A binder approaching this four-helix bundle protein from Alphaproteobacteria faced a problem of mixed chemistry. The site lay across neighbouring helices, where greasy side chains that favor burial sat beside a histidine, a glutamine and several arginines, which need water or polar partners. The binder was a nanobody (VHH), altered in steps, each compared with the best design so far, called the parent sequence. All structures were computed, and each change in binding was a prediction of interface quality, not a measurement.

Target sequence: MTLAESCYAFTKPFPREEMFGLTSQIRRAAASVAANIAEGHGRESTVSFVHFLRIAQGSLKELETHLLPSGRVGLTQPEPLNAIVKRCESVGRQLRALIRSLQRRVEIEKGSR

Starting nanobody, numbered sequentially along the chain: QVQLQESGGGLEQPGGSLRLSCATSGVILSNSVMGWYRQAPGKQRELVATFFSGEVISYADFVEGRFTISRDNAKNTVYLQMNGLRPEDTAVYYCHAWSIRSPDAPADEYWGQGTQVTVSS

This is the structural model for those sequences.
């Protein structure tokens, strides 16, 4: 199950008044993480790849920002919330590591040209 | 050194199934963007599926829910389960990775040798 699918399931029991509030914001941010990683993947330039991964980082931080209030206002149990937050933290660590390794590649490419 | 080695290709009938495997060695798989590409004769190589950080990231639109990418960390292997095969899926399928060889290394791009998938019309 993808992070986006997990966020959809996580928000499914939210009250209808959140349809255009936290439910919408959580689902959009989660989908944006995946979309930007996919957009950067492929045979685009290393600089372009890093660009999209940094956008994905921003979307991930936005997702986390919306997840926290859902717990504070009682929209979710602690266990489902903690599980999604841990997945966000794992993806965030791996995004940072990947971006750093790609930045090293960018510097090698500049030095060769 | 670094190897991505595909297997599981072959000849199938329309509606059939194949499972492609990509055995990896020499890379840190947990920090990799992995995927499958395909190239039909006379066409450009195109992305089929993307996997990152234990997550399935995307599938190309032409997959239409028929293919599933997965990873077995214990075997350092990425799979592409292909169901509902069509003649237009006929192509060489390549395993692909952006990955690192060691924790401080720059990321590099790696390709497998390819495995032929042929779906008879």
């Amino acid at each position: 199950m993808t992070l986006a699918e997990s966020c959809y399931a996580f928000t499914k029991p939210f009250p209808r008044e959140e349809m255009f509030g936290l439910t919408s914001q959580i689902r959009r941010a989660a989908a944006s993480v995946a979309a930007n990683i996919a957009e950067g993947h492929g045979r685009e330039s290393t600089v372009s790849f890093v660009h999209f991964l940094r956008i994905a980082q921003g979307s991930l931080k936005e997702l986390e920002t919306h997840l926290l209030p859902s717990g504070r206002v009682g929209l979710t149990q602690p266990e489902p919330l903690n599980a999604i937050v841990k997945r966000c933290e794992s993806v965030g660590r791996q995004l940072r590591a990947l971006i750093r390794s790609l930045q090293r590649r960018v510097e090698i490419e500049k030095g060769s040209r | 050194q670094v190897q991505l080695q595909e297997s599981g290709g072959g000849l199938e009938q329309p509606g059939g199934s194949l499972r492609l495997s990509c055995a990896t060695s020499g890379v840190i798989l947990s920090n990799s963007v992995m995927g499958w590409y395909r190239q039909a004769p006379g066409k450009q190589r195109e992305l089929v599926a993307t996997f990152f950080s234990g997550e399935v990231i995307s599938y190309a639109d032409f997959v239409e829910g028929r293919f599933t990418i997965s990873r077995d960390n214990a075997k350092n292997t990425v799979y592409l389960q292909m169901n509902g095969l069509r003649p237009e899926d006929t192509a060489v399928y390549y395993c692909h990775a952006w990955s690192i060889r060691s924790p401080d290394a720059p990321a590099d791009e790696y390709w497998g040798q390819g495995t032929q998938v042929t779906v008879s019309s």

At the outset, the nanobody's CDR2 loop placed Phe52 against target Ile37, Gln94, Leu95 and Leu98. Binder Val33, Tyr37, Thr50 and His96 surrounded target His41, while Trp98 in CDR3 covered target Phe49 and Leu102. Salt bridges joined binder Glu55 and Asp108 to target Arg87 and Arg105, respectively.

The first step combined S58E with A107L, and predicted affinity decreased sharply. In the parent sequence, Ser58 had only grazed target Ala38, whereas Ala107 had nestled against target Ser101 and Leu102, sharing a backbone hydrogen bond with the former. The variant could not be placed with confidence, leaving it unclear whether the added charge or the added bulk was responsible.

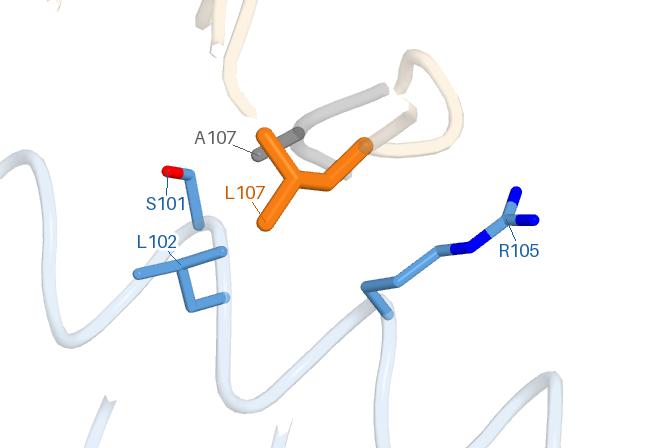
A107L, overlaid on the earlier pose near target Ser101, Leu102 and Arg105, with the old side chain gray, the new one orange and target residues blue. In every panel, a dashed line is a polar contact in that particular model; some don't hold up in repeat predictions, and the text doesn't count them.

Pairing F52Y with P106L was predicted to diminish binding greatly, and no reliable pose emerged. Tyrosine may have put a hydroxyl into the largely nonpolar patch occupied by Phe52. However, Pro106 had lain against target Arg104, Arg105 and Ile108, so either swap could have contributed.

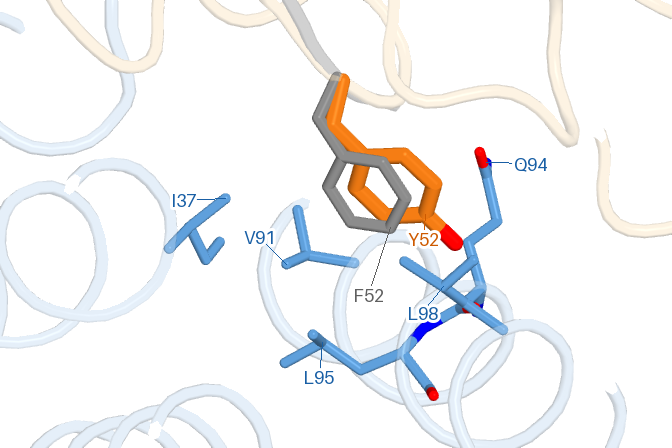
F52Y, overlaid on the earlier pose among target Ile37, Gln94, Leu95 and Leu98.

With M34R and P106E, predicted affinity was essentially unchanged, and the parent sequence stayed. Binder position 34 remained at the fringe of target His41, and Glu106 met the same three target residues as the proline had. The proline ring thus seemed dispensable, although an acid beside two arginines brought no evident reward.

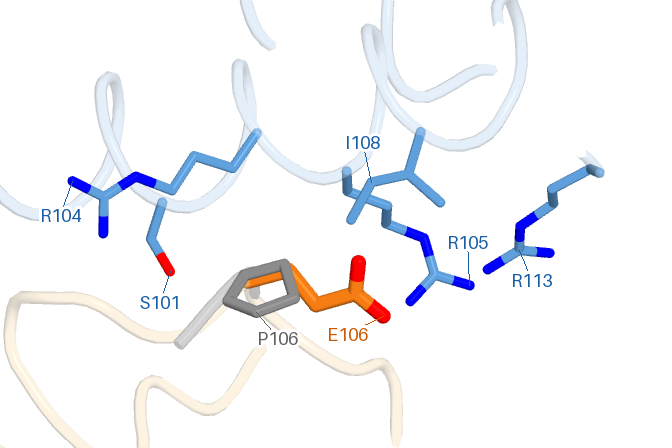
P106E beside target Arg104, Arg105 and Ile108.

S58V alone was predicted to destabilize the complex. Valine reached target Ile37, Ala38 and His41, but the nanobody shifted: its Val33 left target His41 and Phe49, and its Thr50 lost a hydrogen bond to that histidine. The new local packing apparently came at the expense of established contacts.

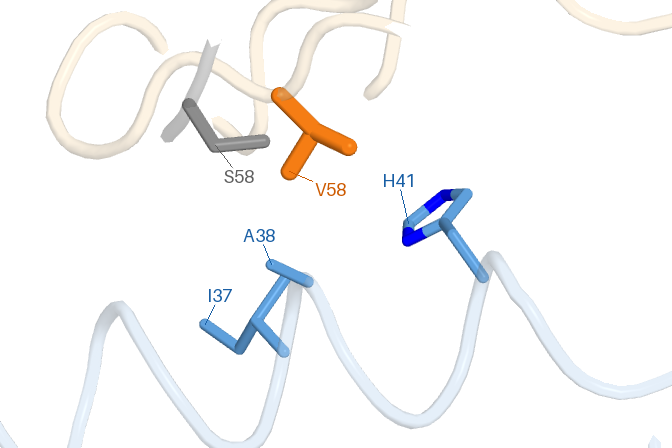
S58V beside target Ile37, Ala38 and His41.

The single swap F52T caused a large decrease in predicted affinity. No trustworthy structure resulted, but threonine was probably too small to span the surface from target Ile37 to Leu98 as the phenyl ring had.

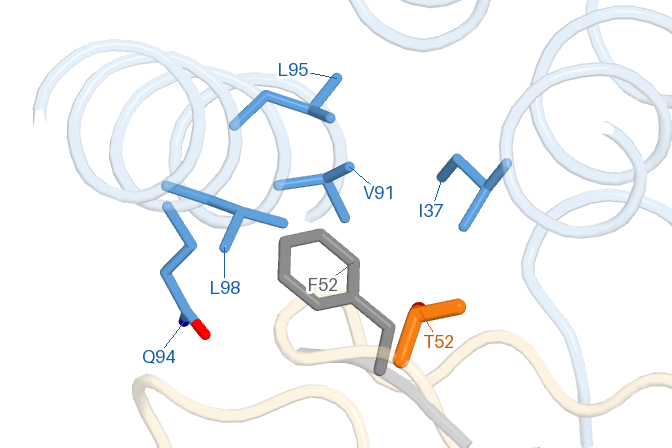
F52T, overlaid on the earlier pose among target Ile37, Gln94, Leu95 and Leu98.

Next, S53Q and H96W were together predicted to destabilize the complex severely, leaving its geometry uncertain. Both replaced hydrogen-bonding residues, Ser53 having bonded to target Gln94 and His96 to target His41. The larger side chains may not have fitted where those bonds had formed.

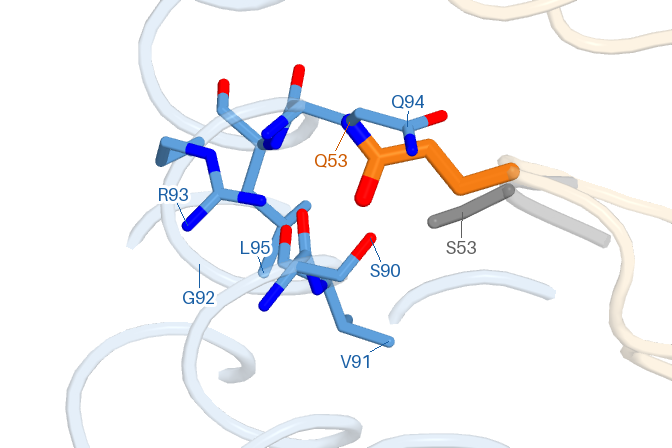
S53Q, overlaid on the earlier pose near target Val91, Gln94 and Leu95.

G35Q, in CDR1, left predicted affinity about level and was not retained. Where glycine had scarcely reached target His41, glutamine packed and hydrogen-bonded. Yet binder Thr50 lost its own bond to the histidine and binder Val33 lost packing, suggesting that one set of partners had merely replaced another.

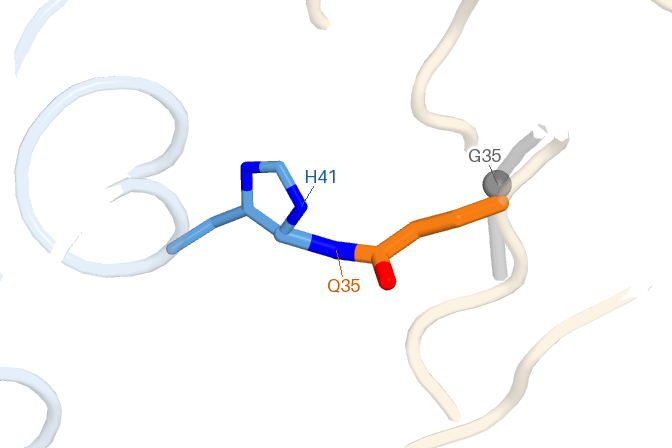
G35Q beside target His41.

When V33D was combined with P103T, predicted affinity decreased steeply and the pose became unreliable. Binder Val33 had rested on target His41, Phe49 and Leu98, while Pro103 had only brushed target Arg104. The cost of burying a carboxylate among nonpolar groups was the likelier cause, though the swaps were not separated.

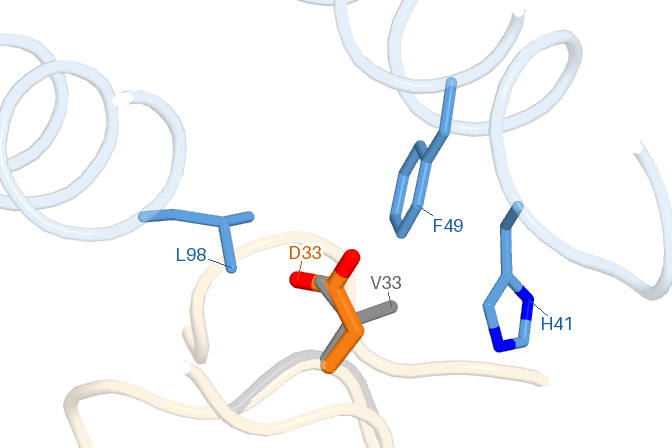
Binder V33D, overlaid on the earlier pose near target His41, Phe49 and Leu98.

S58I with A107L was predicted to diminish binding. Ile58 contacted target Ala34, Ile37 and Ala38, and Leu107 lay on target Ala97 and Leu98 while still hydrogen-bonding to Ser101. The nanobody moved, and its Val33 and Thr50 lost the same contacts as with S58V. This resemblance suggested that a branched hydrophobe at position 58 disturbed the fit around target His41.

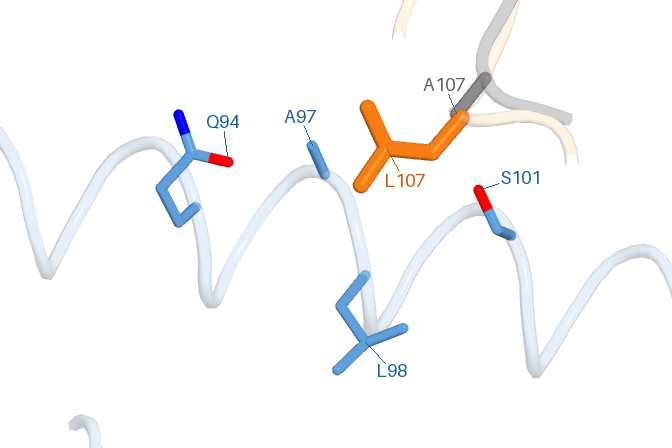
A107L near target Ala97, Leu98 and Ser101, with the old binder overlaid on the new pose.

S58N was predicted to boost binding, and this variant became the parent sequence. Asparagine settled against target Ala38, which serine had hardly reached, without displacing the nanobody. A neutral, polar side chain with no branch at its beta carbon may have filled the gap more comfortably than valine or isoleucine, while avoiding the charge of glutamate.

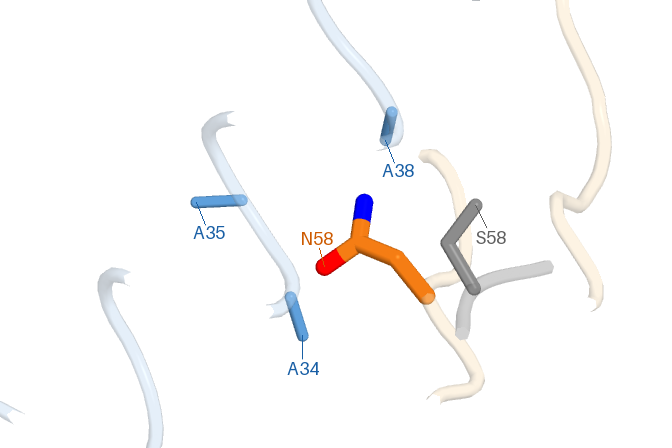
S58N beside target Ala34, Ala35 and Ala38.

Predicted affinity increased with G54S and A105S, and both were carried forward. Binder position 54 had no persistent target contact before or after, and position 105 continued to skim target Ser101 and Arg104. Framework Tyr37 gained a hydrogen bond to target His41, but contacts at the swapped positions did not explain the improvement.

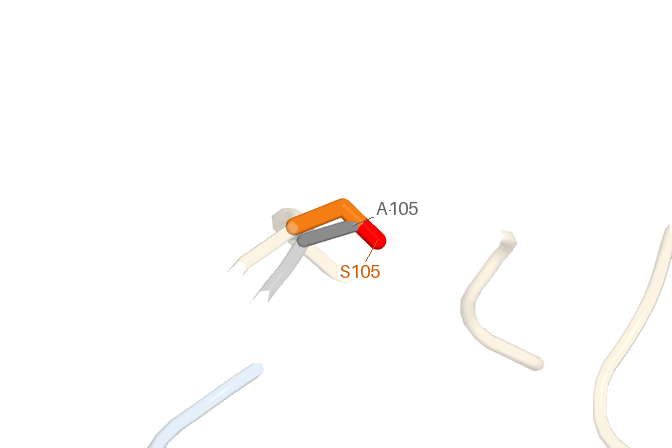
A105S, with no target residue close enough to be drawn.

The step pairing G35P with S105L was predicted to destabilize the complex greatly and gave no dependable pose. Gly35 had made only glancing contact with target His41, as had Ser105 with target Ser101 and Arg104. Proline may have strained the nanobody's backbone, or leucine may have suited the polar rim poorly.

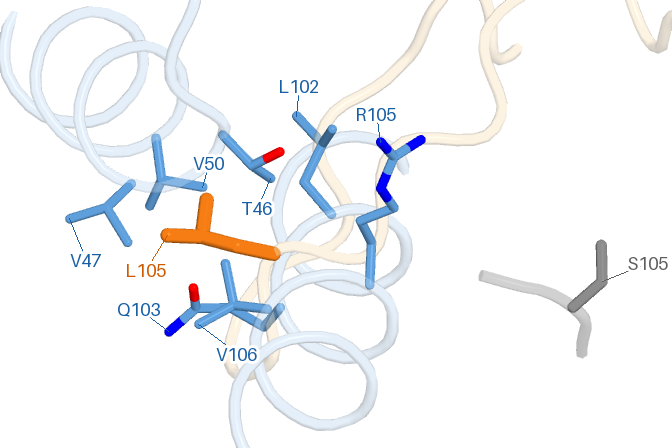
S105L, overlaid on the earlier pose near target Thr46, Val50, Leu102 and Arg105.

F52N together with I100V brought a large decrease in predicted affinity, again without a credible placement. Ile100 had been marginal, just reaching target Ser101. As with threonine, a small polar residue at binder position 52 probably left the hydrophobic patch poorly covered.

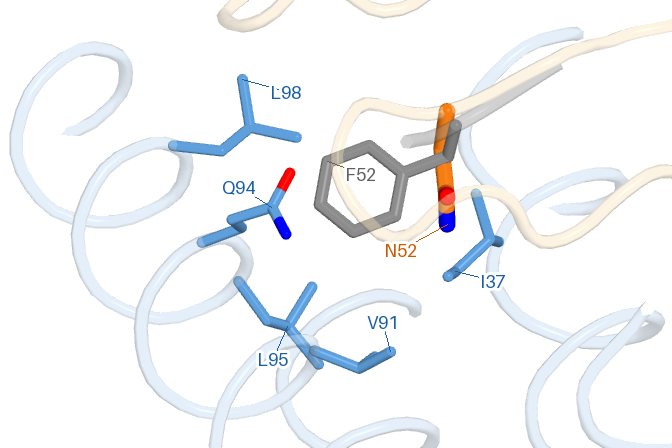
F52N, overlaid on the earlier pose among target Ile37, Gln94, Leu95 and Leu98.

F52W on its own was predicted to diminish binding. Tryptophan kept the phenylalanine's partners and added target Val91, and CDR3 gained contacts too. However, binder Thr50 no longer packed against target Ala38, nor binder Glu55 against target Arg87. The larger ring seemed to fit only by unsettling its neighbours.

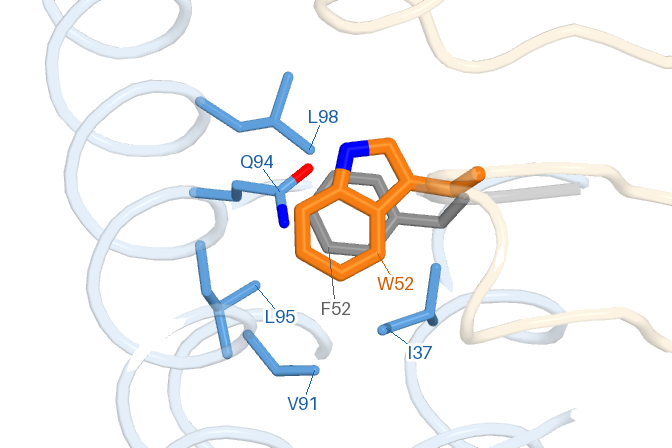
F52W among target Ile37, Val91, Gln94, Leu95 and Leu98.

Under S53L and V56P, predicted affinity decreased markedly. Leu53 lay more fully against target Gln94, but Pro56 gave up the valine's contacts with target Val33, Ala34 and Ile37 and merely grazed target Thr2. A backbone hydrogen bond that the parent sequence made between binder Glu55 and target Leu3 also vanished. Proline, which restricts the backbone, plausibly distorted this stretch of CDR2.

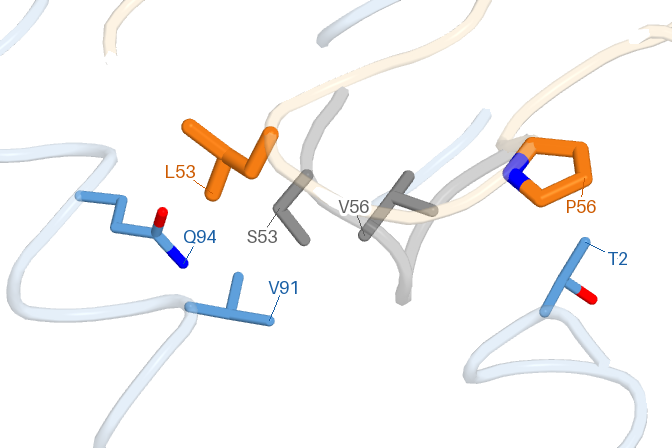
V56P and S53L near target Thr2, Val91 and Gln94, with the old binder overlaid on the new pose.

Combining F52Q with W98E was predicted to diminish binding drastically. The variant had no well-defined pose, but it lacked both the ring that had covered target Ile37 and Leu95 and the one that had covered target Phe49 and Leu102. Polar replacements were presumably poor partners for these surfaces.

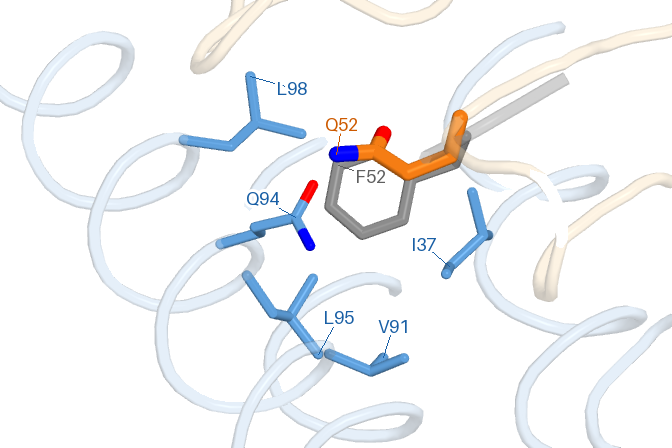
F52Q, overlaid on the earlier pose among target Ile37, Gln94, Leu95 and Leu98.

I100A and S105D were predicted to stabilize the complex, and both entered the parent sequence. Each position remained only lightly in touch with the target. Elsewhere, binder Pro103 gained a backbone hydrogen bond to target Arg104. Around target His41, binder Leu47 gained packing and Thr50 a hydrogen bond, while His96 lost packing and Tyr37 a hydrogen bond. Aspartate may have complemented the nearby arginines, but its effect was not isolated.

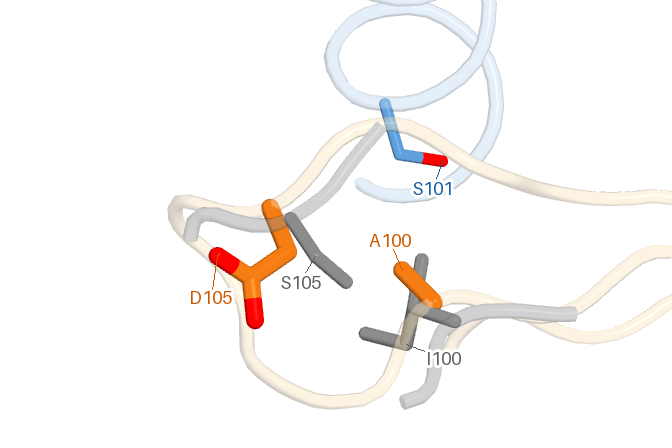
S105D and I100A near target Ser101.

D105E with P106S made no appreciable difference to predicted affinity, so neither was kept. Glutamate preserved the charge and the light contact at binder position 105. Ser106 still met target Arg104 and Arg105 but not Ile108, suggesting that this outer contact mattered little.

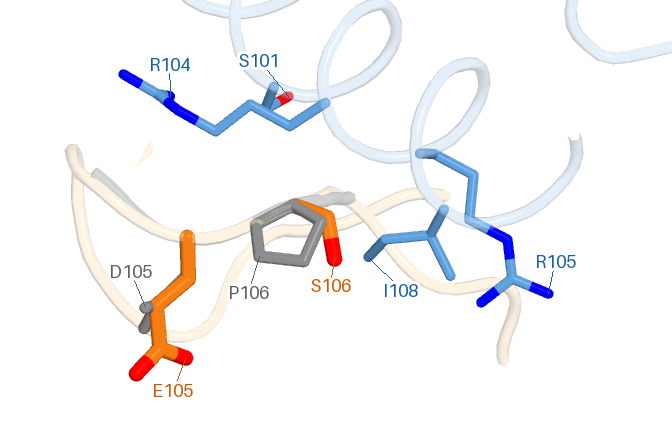
P106S and D105E near target Ser101, Arg104, Arg105 and Ile108.

After L29V and E55L, predicted affinity held steady, and the parent sequence stood. Binder position 29 made no lasting target contact in either form. Leu55 could not form the salt bridge to target Arg87, yet it retained the packing against Arg87 and Val91 and the backbone bond to Leu3, while binder Val56 gained contact with target Val91. Packing and backbone geometry may therefore have counted for more than charge here.

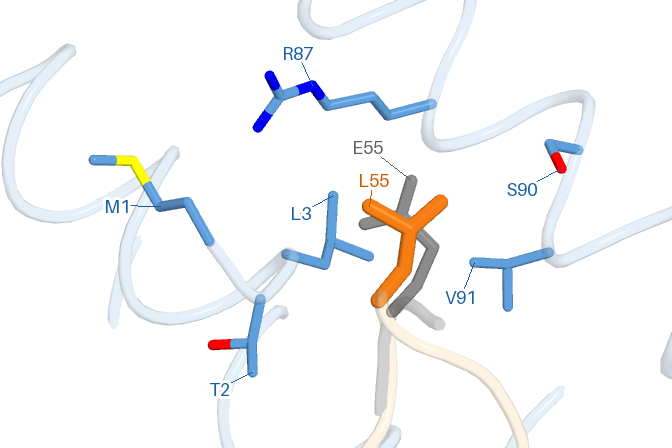
E55L beside target Leu3, Arg87 and Val91.

The best design overall carried G54S, S58N, I100A and A105D, the last reached by way of serine. Its modelled interface was confident, and its predicted affinity had increased greatly over the start.

Final nanobody: QVQLQESGGGLEQPGGSLRLSCATSGVILSNSVMGWYRQAPGKQRELVATFFSSEVINYADFVEGRFTISRDNAKNTVYLQMNGLRPEDTAVYYCHAWSARSPDDPADEYWGQGTQVTVSS

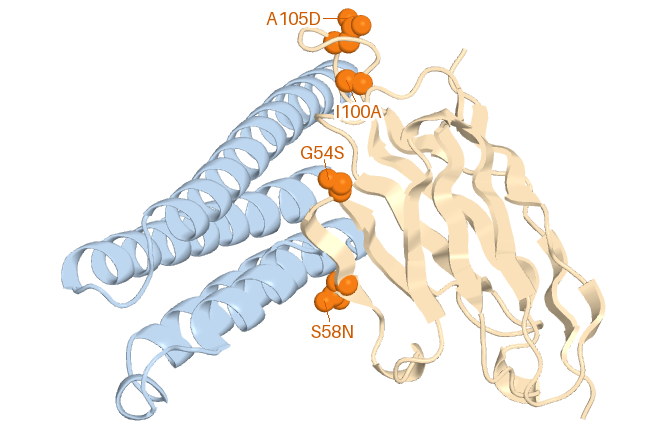
The whole final complex, with the target pale blue, the binder pale orange and side chains that differ from the start as orange spheres.

The predictions favored a binder with a closely fitted hydrophobic centre: Phe52 on target Ile37, Leu95 and Leu98, supported by binder Val33 and Trp98 around target Phe49. Phenylalanine outperformed both threonine and tryptophan as single swaps, and every pair that altered position 52, or put an acid at 33 or 98, fared much worse. Beside this centre, target His41 was best served by hydrogen bonds from binder Thr50 and His96, with Tyr37 bonding to its backbone. In CDR2, the favored arrangement included the backbone bond from position 55 to target Leu3, valine at 56 and asparagine at 58. In CDR3, it included a small Ala107 against target Ser101 and Asp108 paired with target Arg105.

The rim appeared more forgiving, accepting serine or an acid at binder positions 105 and 106, and leucine at 55. The predictions disfavored branched hydrophobes at 58 and, on the evidence of paired swaps only, proline at 35 or 56 and added bulk at 53, 96 or 107. Extra contact from a larger side chain was not rewarded when it displaced interactions already in place.